# Exploring a minibinder for RPC9, change by change

The target is DNA-directed RNA polymerase III subunit RPC9 from Mycosphaerellaceae.

Target sequence: MRMLDRTERELASEKYPYTKNPSAYSGDARKSAFQAFVLEAENVIQDALQDEWREKLQGMSREQIDKEFEPVQEMKCLTEPEMLMLYNHAPQCVEMLQPMIENCEERFTAEEQQMLVDVVVRVLRPDEVPSEG

Starting minibinder: SLRKLLEARRIILRIRLYAIIIENELAEGDEAAADDIWREIKPLAREALRLLREAGVDPSDFIELYFRIKRAYRRLKRAIRRARRQ

Structure prediction before any mutation:
């Protein structure tokens, strides 16, 4: 048996019971719409980035990764003003999305841009997606 | 605040990338390199948790991610140790 350190005890505490029930993602309903949007948008981009980087990170030392990480953050992490623009304007297509993100076409692939639009519509415009027009 | 949430998300991205490196190092059999990186993940996780709390964000998704990475790390280390005994 391995003892949990203080950080891990905090993560596993009764206040955060998700480690006991991994399927309890339905707890997302407790998040505000804004927080839900930020988390969903970041998760989509980070999932895509993780897949892209699996090969690139092979052979890199920790120091090399630390040096590479700063440009990755500048490229793939949405800034505070960008996130507010997306939240406030809720773009419904890539063409509406692009001017809200600085250097969008350099930072995000067409697939990533569409993924962001899909998150915006799903999270910020739920009445427009499936429940019926 | 949004600034603290976004800062936490950047730390979480670093944790996710470090987890890939751990997988790669363990696949190459370099347990010591993987352990060095894992030691960096813990303080990053502590800071991410602090920022999420200060931002008023439910850290549930991050907590699950952290323990998923830890389970994968431990499983791969066991596999390497088993392979070395053969």
């Amino acid at each position: 048996m391995r003892m949990l350190d203080r950080t891990e005890r905090e993560l596993a505490s009764e206040k955060y019971p998700y480690t006991k029930n991994p399927s309890a993602y339905s707890g997302d309903a407790r998040k505000s719409a804004f927080q839900a949007f930020v988390l969903e948008a970041e998760n989509v981009i980070q999932d895509a980035l993780q897949d892209e980087w699996r090969e690139k990170l092979q052979g890199m030392s920790r120091e090399q990764i630390d040096k590479e990480f700063e440009p990755v953050q500048e490229m793939k992490c949405l800034t505070e003003p960008e996130m507010l623009m997306l939240y406030n304007h809720a773009p419904q297509c890539v063409e509406m999305l692009q001017p809200m993100i600085e250097n969008c076409e350099e930072r995000f692939t067409a697939e990533e841009q569409q993924m962001l639009v899909d998150v915006v519509v799903r999270v910020l415009r739920p009445d427009e997606v499936p429940s019926e027009g | 605040s949004l600034r603290k949430l976004l800062e936490a998300r950047r730390i979480i991205l670093r944790i996710r990338l470090y987890a890939i490196i751990i997988e790669n190092e363990l696949a190459e059999g370099d347990e010591a390199a993987a352990d060095d990186i894992w030691r960096e993940i813990k303080p990053l996780a502590r800071e991410a948790l602090r920022l999420l709390r200060e931002a008023g964000v439910d850290p549930s998704d991050f907590i699950e991610l952290y323990f998923r990475i830890k389970r994968a790390y431990r499983r791969l280390k066991r596999a390497i140790r088993r392979a070395r005994r053969q």

All structures and binding effects here are computed rather than measured, and they may be mistaken.

## 1. What does L2->R + N24->D do?

Result: The variant is predicted to bind far worse than the starting design, which remains the reference for comparison.

These positions lie at opposite ends of binder helix 1. L2 nestles among target F34, V38, E80 and M83, while N24 meets target Q58. A charge may suit that largely oily first patch poorly, but no reliable bound structure emerges, and neither change is isolated.

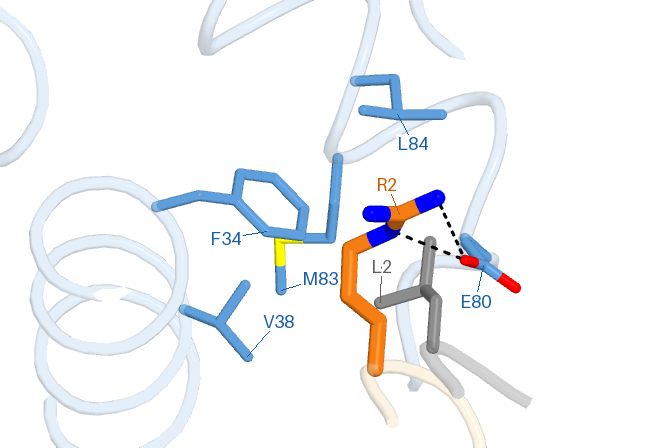
L2->R beside target F34, V38, E80 and M83, with the old side chain gray, the new one orange and target residues blue. Only one of the repeated predictions is pictured each time, with dashes for its possible hydrogen bonds; the description keeps to bonds found in a majority of the models.

## 2. How does E64->P affect binding?

Result: The change is computed to be roughly neutral and is not kept.

Neither side chain holds a lasting target contact from this spot in binder helix 3. Proline often disrupts helices, but no cost shows here.

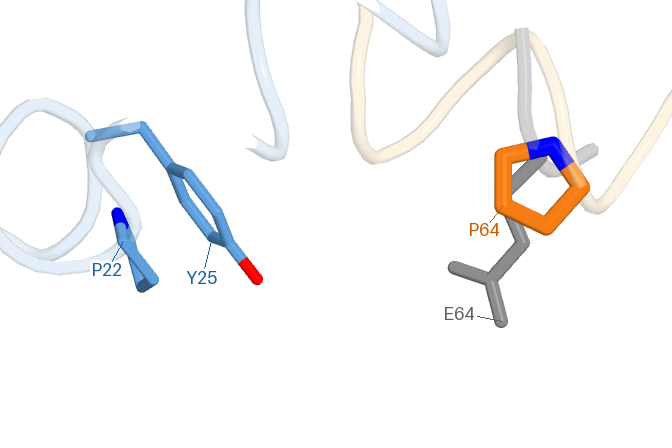
E64->P with target P22 and Y25.

## 3. What comes of R16->I + S60->D?

Result: The pair is predicted to weaken binding, so the reference stands.

In helix 1, binder R16 forms a salt bridge with target D47 and a hydrogen bond with Q50; isoleucine can make neither. In helix 3, position 60 trades target Y18 for K15. The binder also shifts, loosening contacts at its R9 and L13. Losing the arginine is a plausible cause, though either change could contribute.

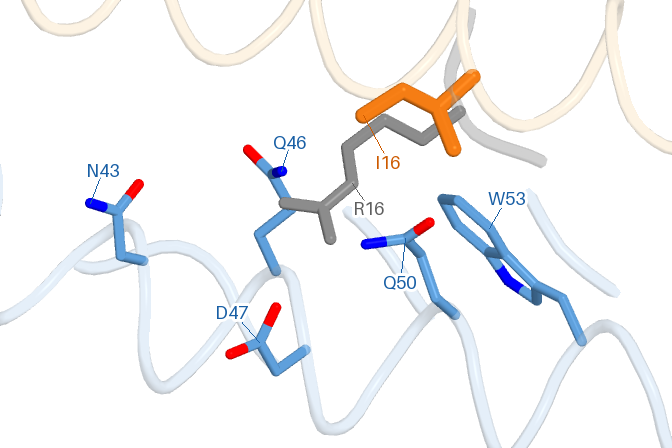
R16->I with target Q46, D47 and Q50.

## 4. How does N24->G + S60->A fare?

Result: Predicted binding is about the same, and the reference stays.

The smaller residues give up contacts with target Q58 and Y18, respectively, suggesting that neither contact is essential.

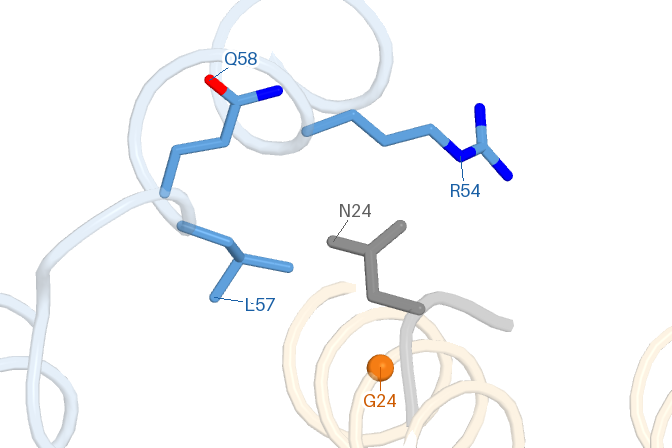
N24->G with target R54, L57 and Q58.

## 5. What happens with I20->W + S60->I?

Result: This combination is computed to be unfavorable and is dropped.

In helix 1, tryptophan retains isoleucine's contacts with target Q50, R54 and L57 and adds W53. Position 60 again moves from target Y18 to K15. The contacts do not readily explain the decline: touching more residues is no guarantee of a better fit.

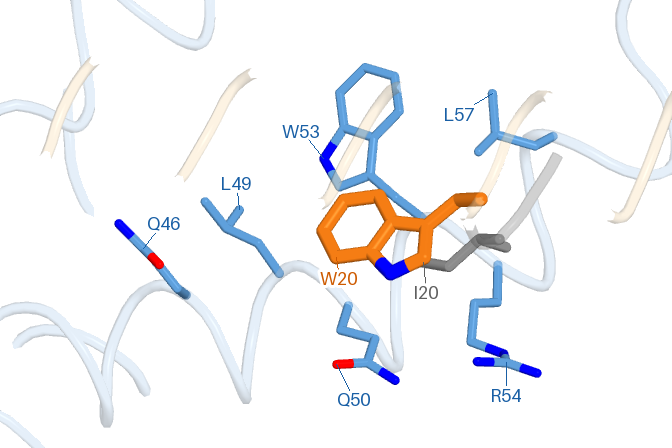
I20->W with target Q50, W53, R54 and L57.

## 6. What is the effect of E25->N + F67->R?

Result: The variant is predicted to bind about as well as the reference and is not adopted.

Position 25 in helix 1 has no steady partner either way. In helix 3, binder F67 lies against target E8 and L11, whereas arginine reaches target E14 and the S13 backbone. These new contacts may offset those that binder Y66 and K70 lose with target E8.

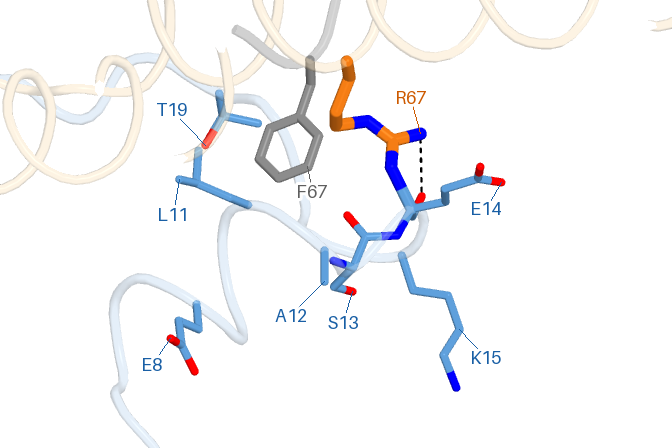
F67->R with target E8, L11, S13 and E14.

## 7. What does E40->Y + R53->E do?

Result: The pair is predicted to strengthen binding, and this variant becomes the reference.

Both changes sit in helix 2. The new tyrosine rests against target R62, which glutamate only grazed, and binder Y18 joins it there. Aromatic rings offer arginine a broad surface to lie on. Position 53 gives up its salt bridge with target E10 and just brushes target Y25. The tyrosine is an appealing explanation, but the credit cannot be divided.

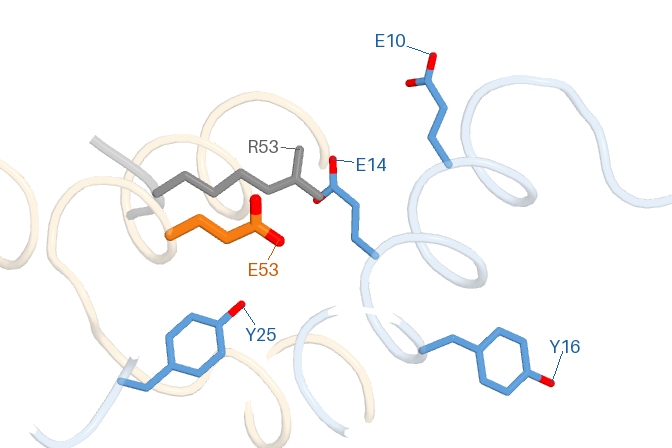
R53->E with target E10, Y16 and Y25.

## 8. How does L2->M + A55->Q compare?

Result: The computed effect is about neutral, so neither change carries forward.

Methionine covers target F34, V38 and E80 as leucine does. Glutamine in helix 2 gains a backbone hydrogen bond with target Q35, while binder L6 and R10 lose contact with target E80 and C77, respectively. Gains and losses may cancel.

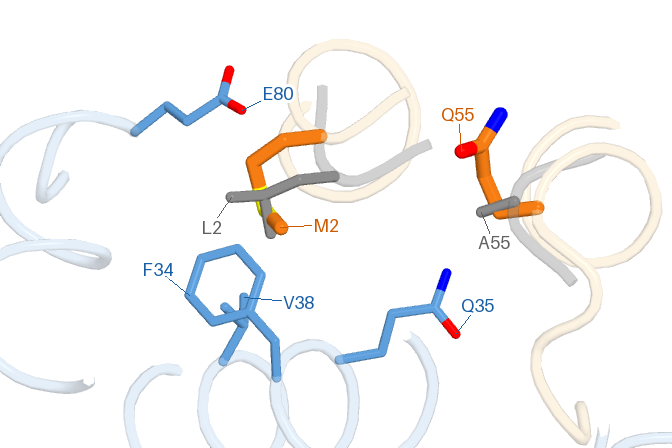
L2->M + A55->Q with target F34, Q35, V38 and E80.

## 9. What comes of R3->K + I21->Y?

Result: This variant is predicted to bind worse and is set aside.

In helix 1, position 3 loses a backbone hydrogen bond with target E80. Tyrosine at 21 still meets target I65, but binder Y18 loses its packing against target R62. The bulkier ring might disturb that neighbor, although the lysine could also be responsible.

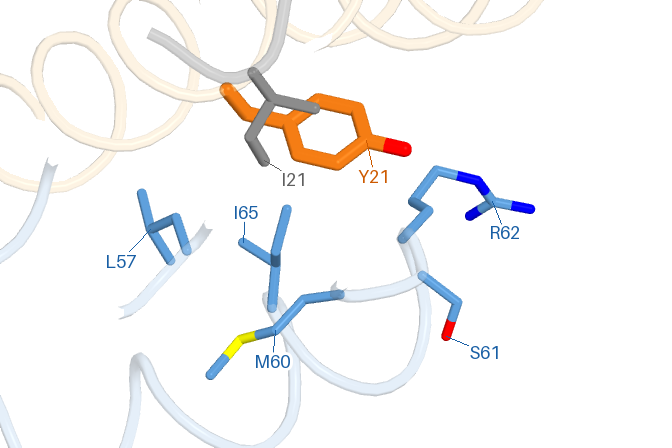
I21->Y with target L57, R62 and I65.

## 10. How does L5->M + I20->R fare?

Result: The changes are computed to be unfavorable, leaving the reference in place.

Methionine in helix 1 extends from target V38 to Q35 and L39. Arginine at 20 brings a positive charge close to target R54, which loses its salt bridge with binder E23. Repulsion is a likely contributor, though it is not tested alone.

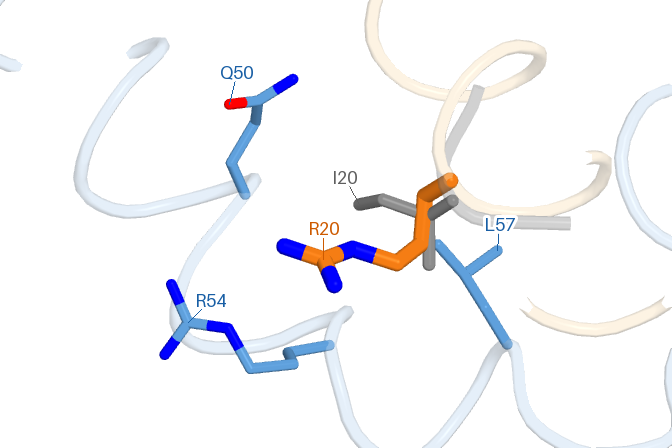
I20->R with target Q50, R54 and L57.

## 11. What happens with R10->K?

Result: Predicted binding is essentially unchanged, and the binder keeps R10.

Lysine preserves this helix 1 position's contacts with target Q73 and C77 and adds a salt bridge to E74, while binder R16 loses packing against target Q46. Either long, positive side chain seems to serve.

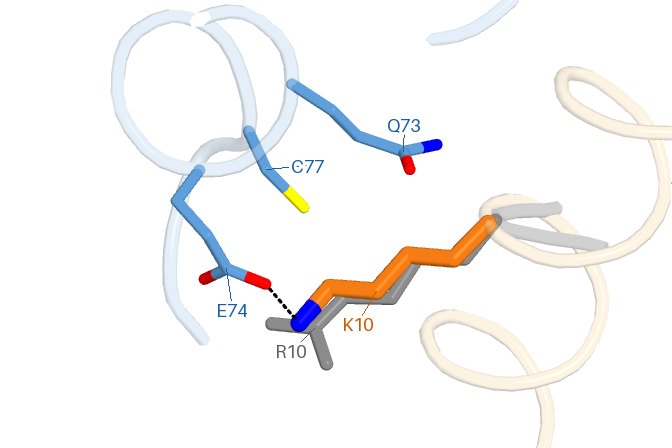
R10->K with target Q73, E74 and C77.

## 12. How does L5->V affect binding?

Result: The change is predicted to weaken binding sharply and is discarded.

Binder L5 presses against target V38, which the shorter valine hardly reaches. Valine also branches close to the backbone, which suits helices less well. Both effects may matter, and contacts gained elsewhere do not compensate.

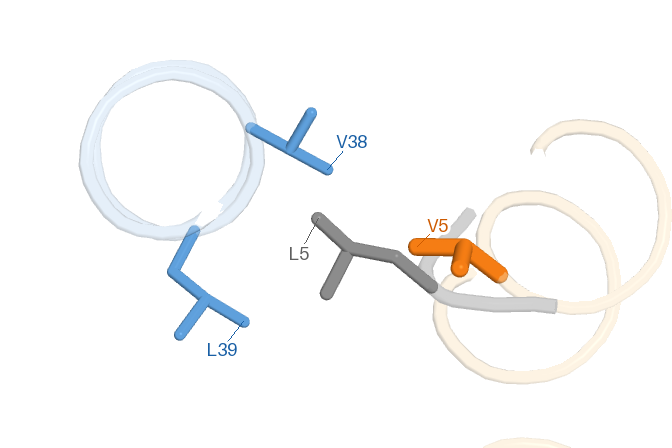
L5->V with target V38 and L39.

## 13. What is the effect of R9->L?

Result: The variant is predicted to bind better and becomes the reference.

Leucine in helix 1 keeps the packing against target L39 and E42 and the backbone hydrogen bond with Q46. Arginine's side-chain hydrogen bonds to target N43 and Q46 disappear. Perhaps they did not repay the cost of pulling a charge partly out of water, and a nonpolar group better suits target L39.

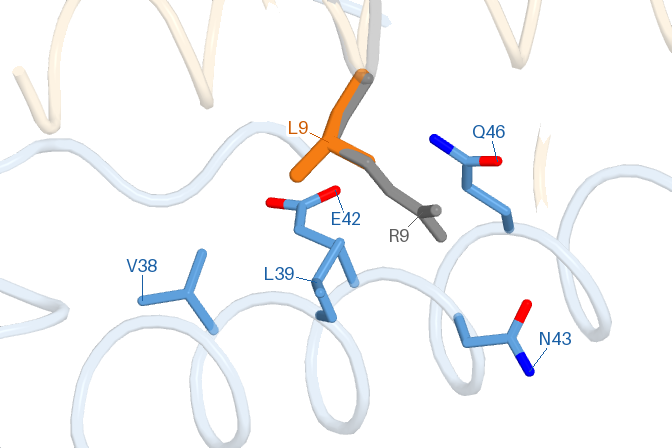
R9->L with target L39, E42, N43 and Q46.

## 14. What does N24->D do alone?

Result: It is computed to be unfavorable, so the binder retains N24.

The hydrogen bond to target Q58 goes, as does the salt bridge between binder E23 and target R54. Since glycine was tolerated in variant 4, the added negative charge is a likelier cause than the missing Q58 contact.

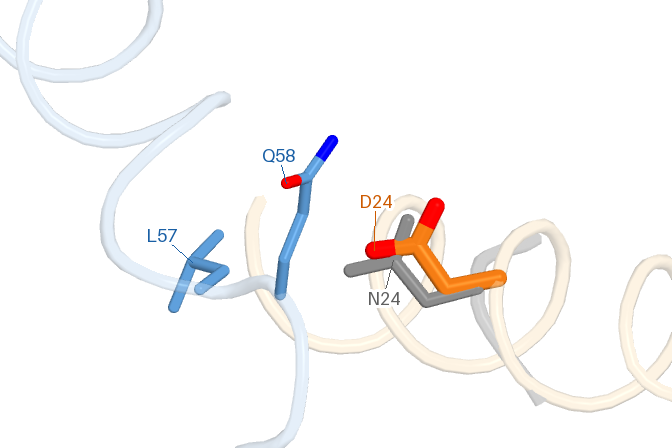
N24->D with target L57 and Q58.

## 15. How does R14->M + L17->K compare?

Result: The pair is predicted to weaken binding greatly and is not kept.

In the reference's helix 1, R14 pairs with target D66 and hydrogen-bonds to Q73, while L17 sits against target L57 and F69. The variant cannot be placed on the target with confidence. Removing a salt bridge and putting a charge into a hydrophobic patch could each be costly.

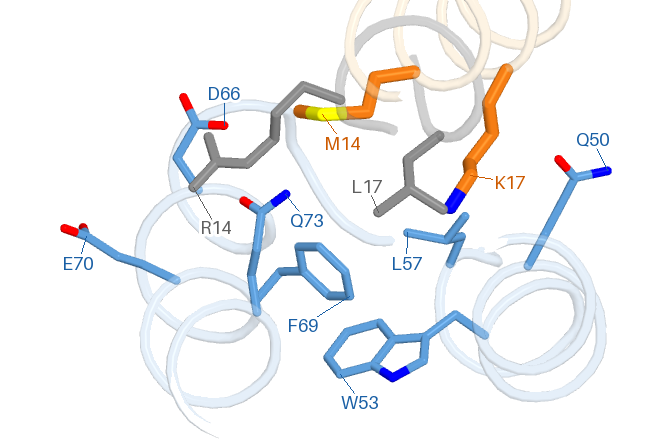
R14->M + L17->K overlaid on the earlier design's pose, with target L57, D66, F69 and Q73.

## 16. What comes of L17->V + F67->W?

Result: The variant is predicted to bind worse, and the reference holds.

Valine still touches target L57 and F69. Tryptophan keeps target E8 and L11 but loses A12. Both sites stay hydrophobic, so shape may be the issue, though the contacts do not single out either change.

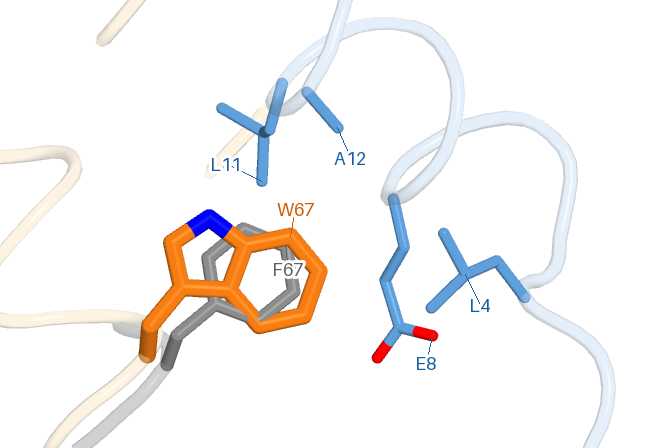
F67->W with target E8, L11 and A12.

## 17. How does L13->V fare?

Result: The change is computed to be strongly unfavorable and is dropped.

Both side chains meet target Q46 and F69 from the middle of helix 1. Elsewhere, binder R46 loses its hydrogen bond to target T7. That hardly explains so large an effect; looser packing or a less stable helix may contribute.

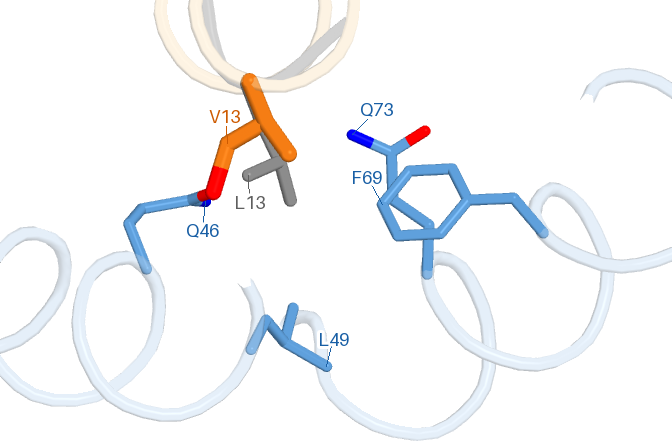
L13->V with target Q46, L49 and F69.

## What does this target want from a binder?

The best design is variant 13, carrying R9->L + E40->Y + R53->E. It is predicted to bind far better than the start, with a confidently modelled interface.

Final sequence: SLRKLLEALRIILRIRLYAIIIENELAEGDEAAADDIWRYIKPLAREALRLLEEAGVDPSDFIELYFRIKRAYRRLKRAIRRARRQ

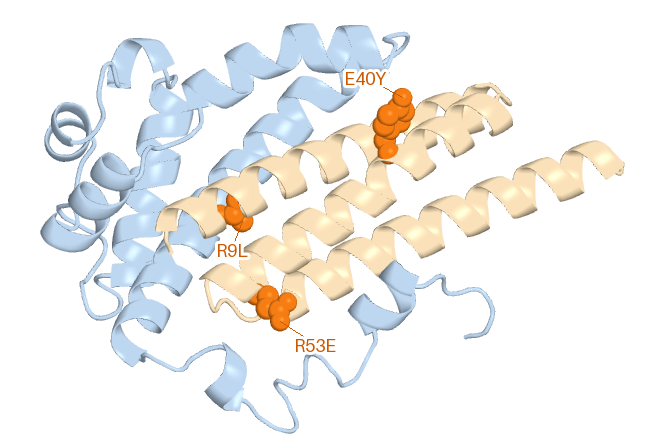
The final complex, with the target pale blue, the binder pale orange and side chains that differ from the start as orange spheres.

The predictions favor a hydrophobic stripe along binder helix 1. Leucines at 2, 5 and 9 cover target F34, V38 and L39, while binder L13, L17, I20 and I21 cover target L57, I65 and F69. Complementary charges flank the stripe: binder R10, R14, R16 and E23 pair with target E74, D66, D47 and R54, respectively. Methionine at 2 and lysine at 10 appear acceptable.

In helix 2, the predictions favor Y40 and E53 together, which meet target R62 and Y16 in the final model. Binder L49, I63, Y66 and F67 form another patch around target L11, although position 67 seems not to require a ring.

The predictions argue most clearly against valine at binder positions 5 and 13, and also against aspartate at 24. Paired changes suggest, less certainly, avoiding positive charges at 2, 17 and 20, bulky rings at 20 and 21, and the loss of arginine at 14 or 16.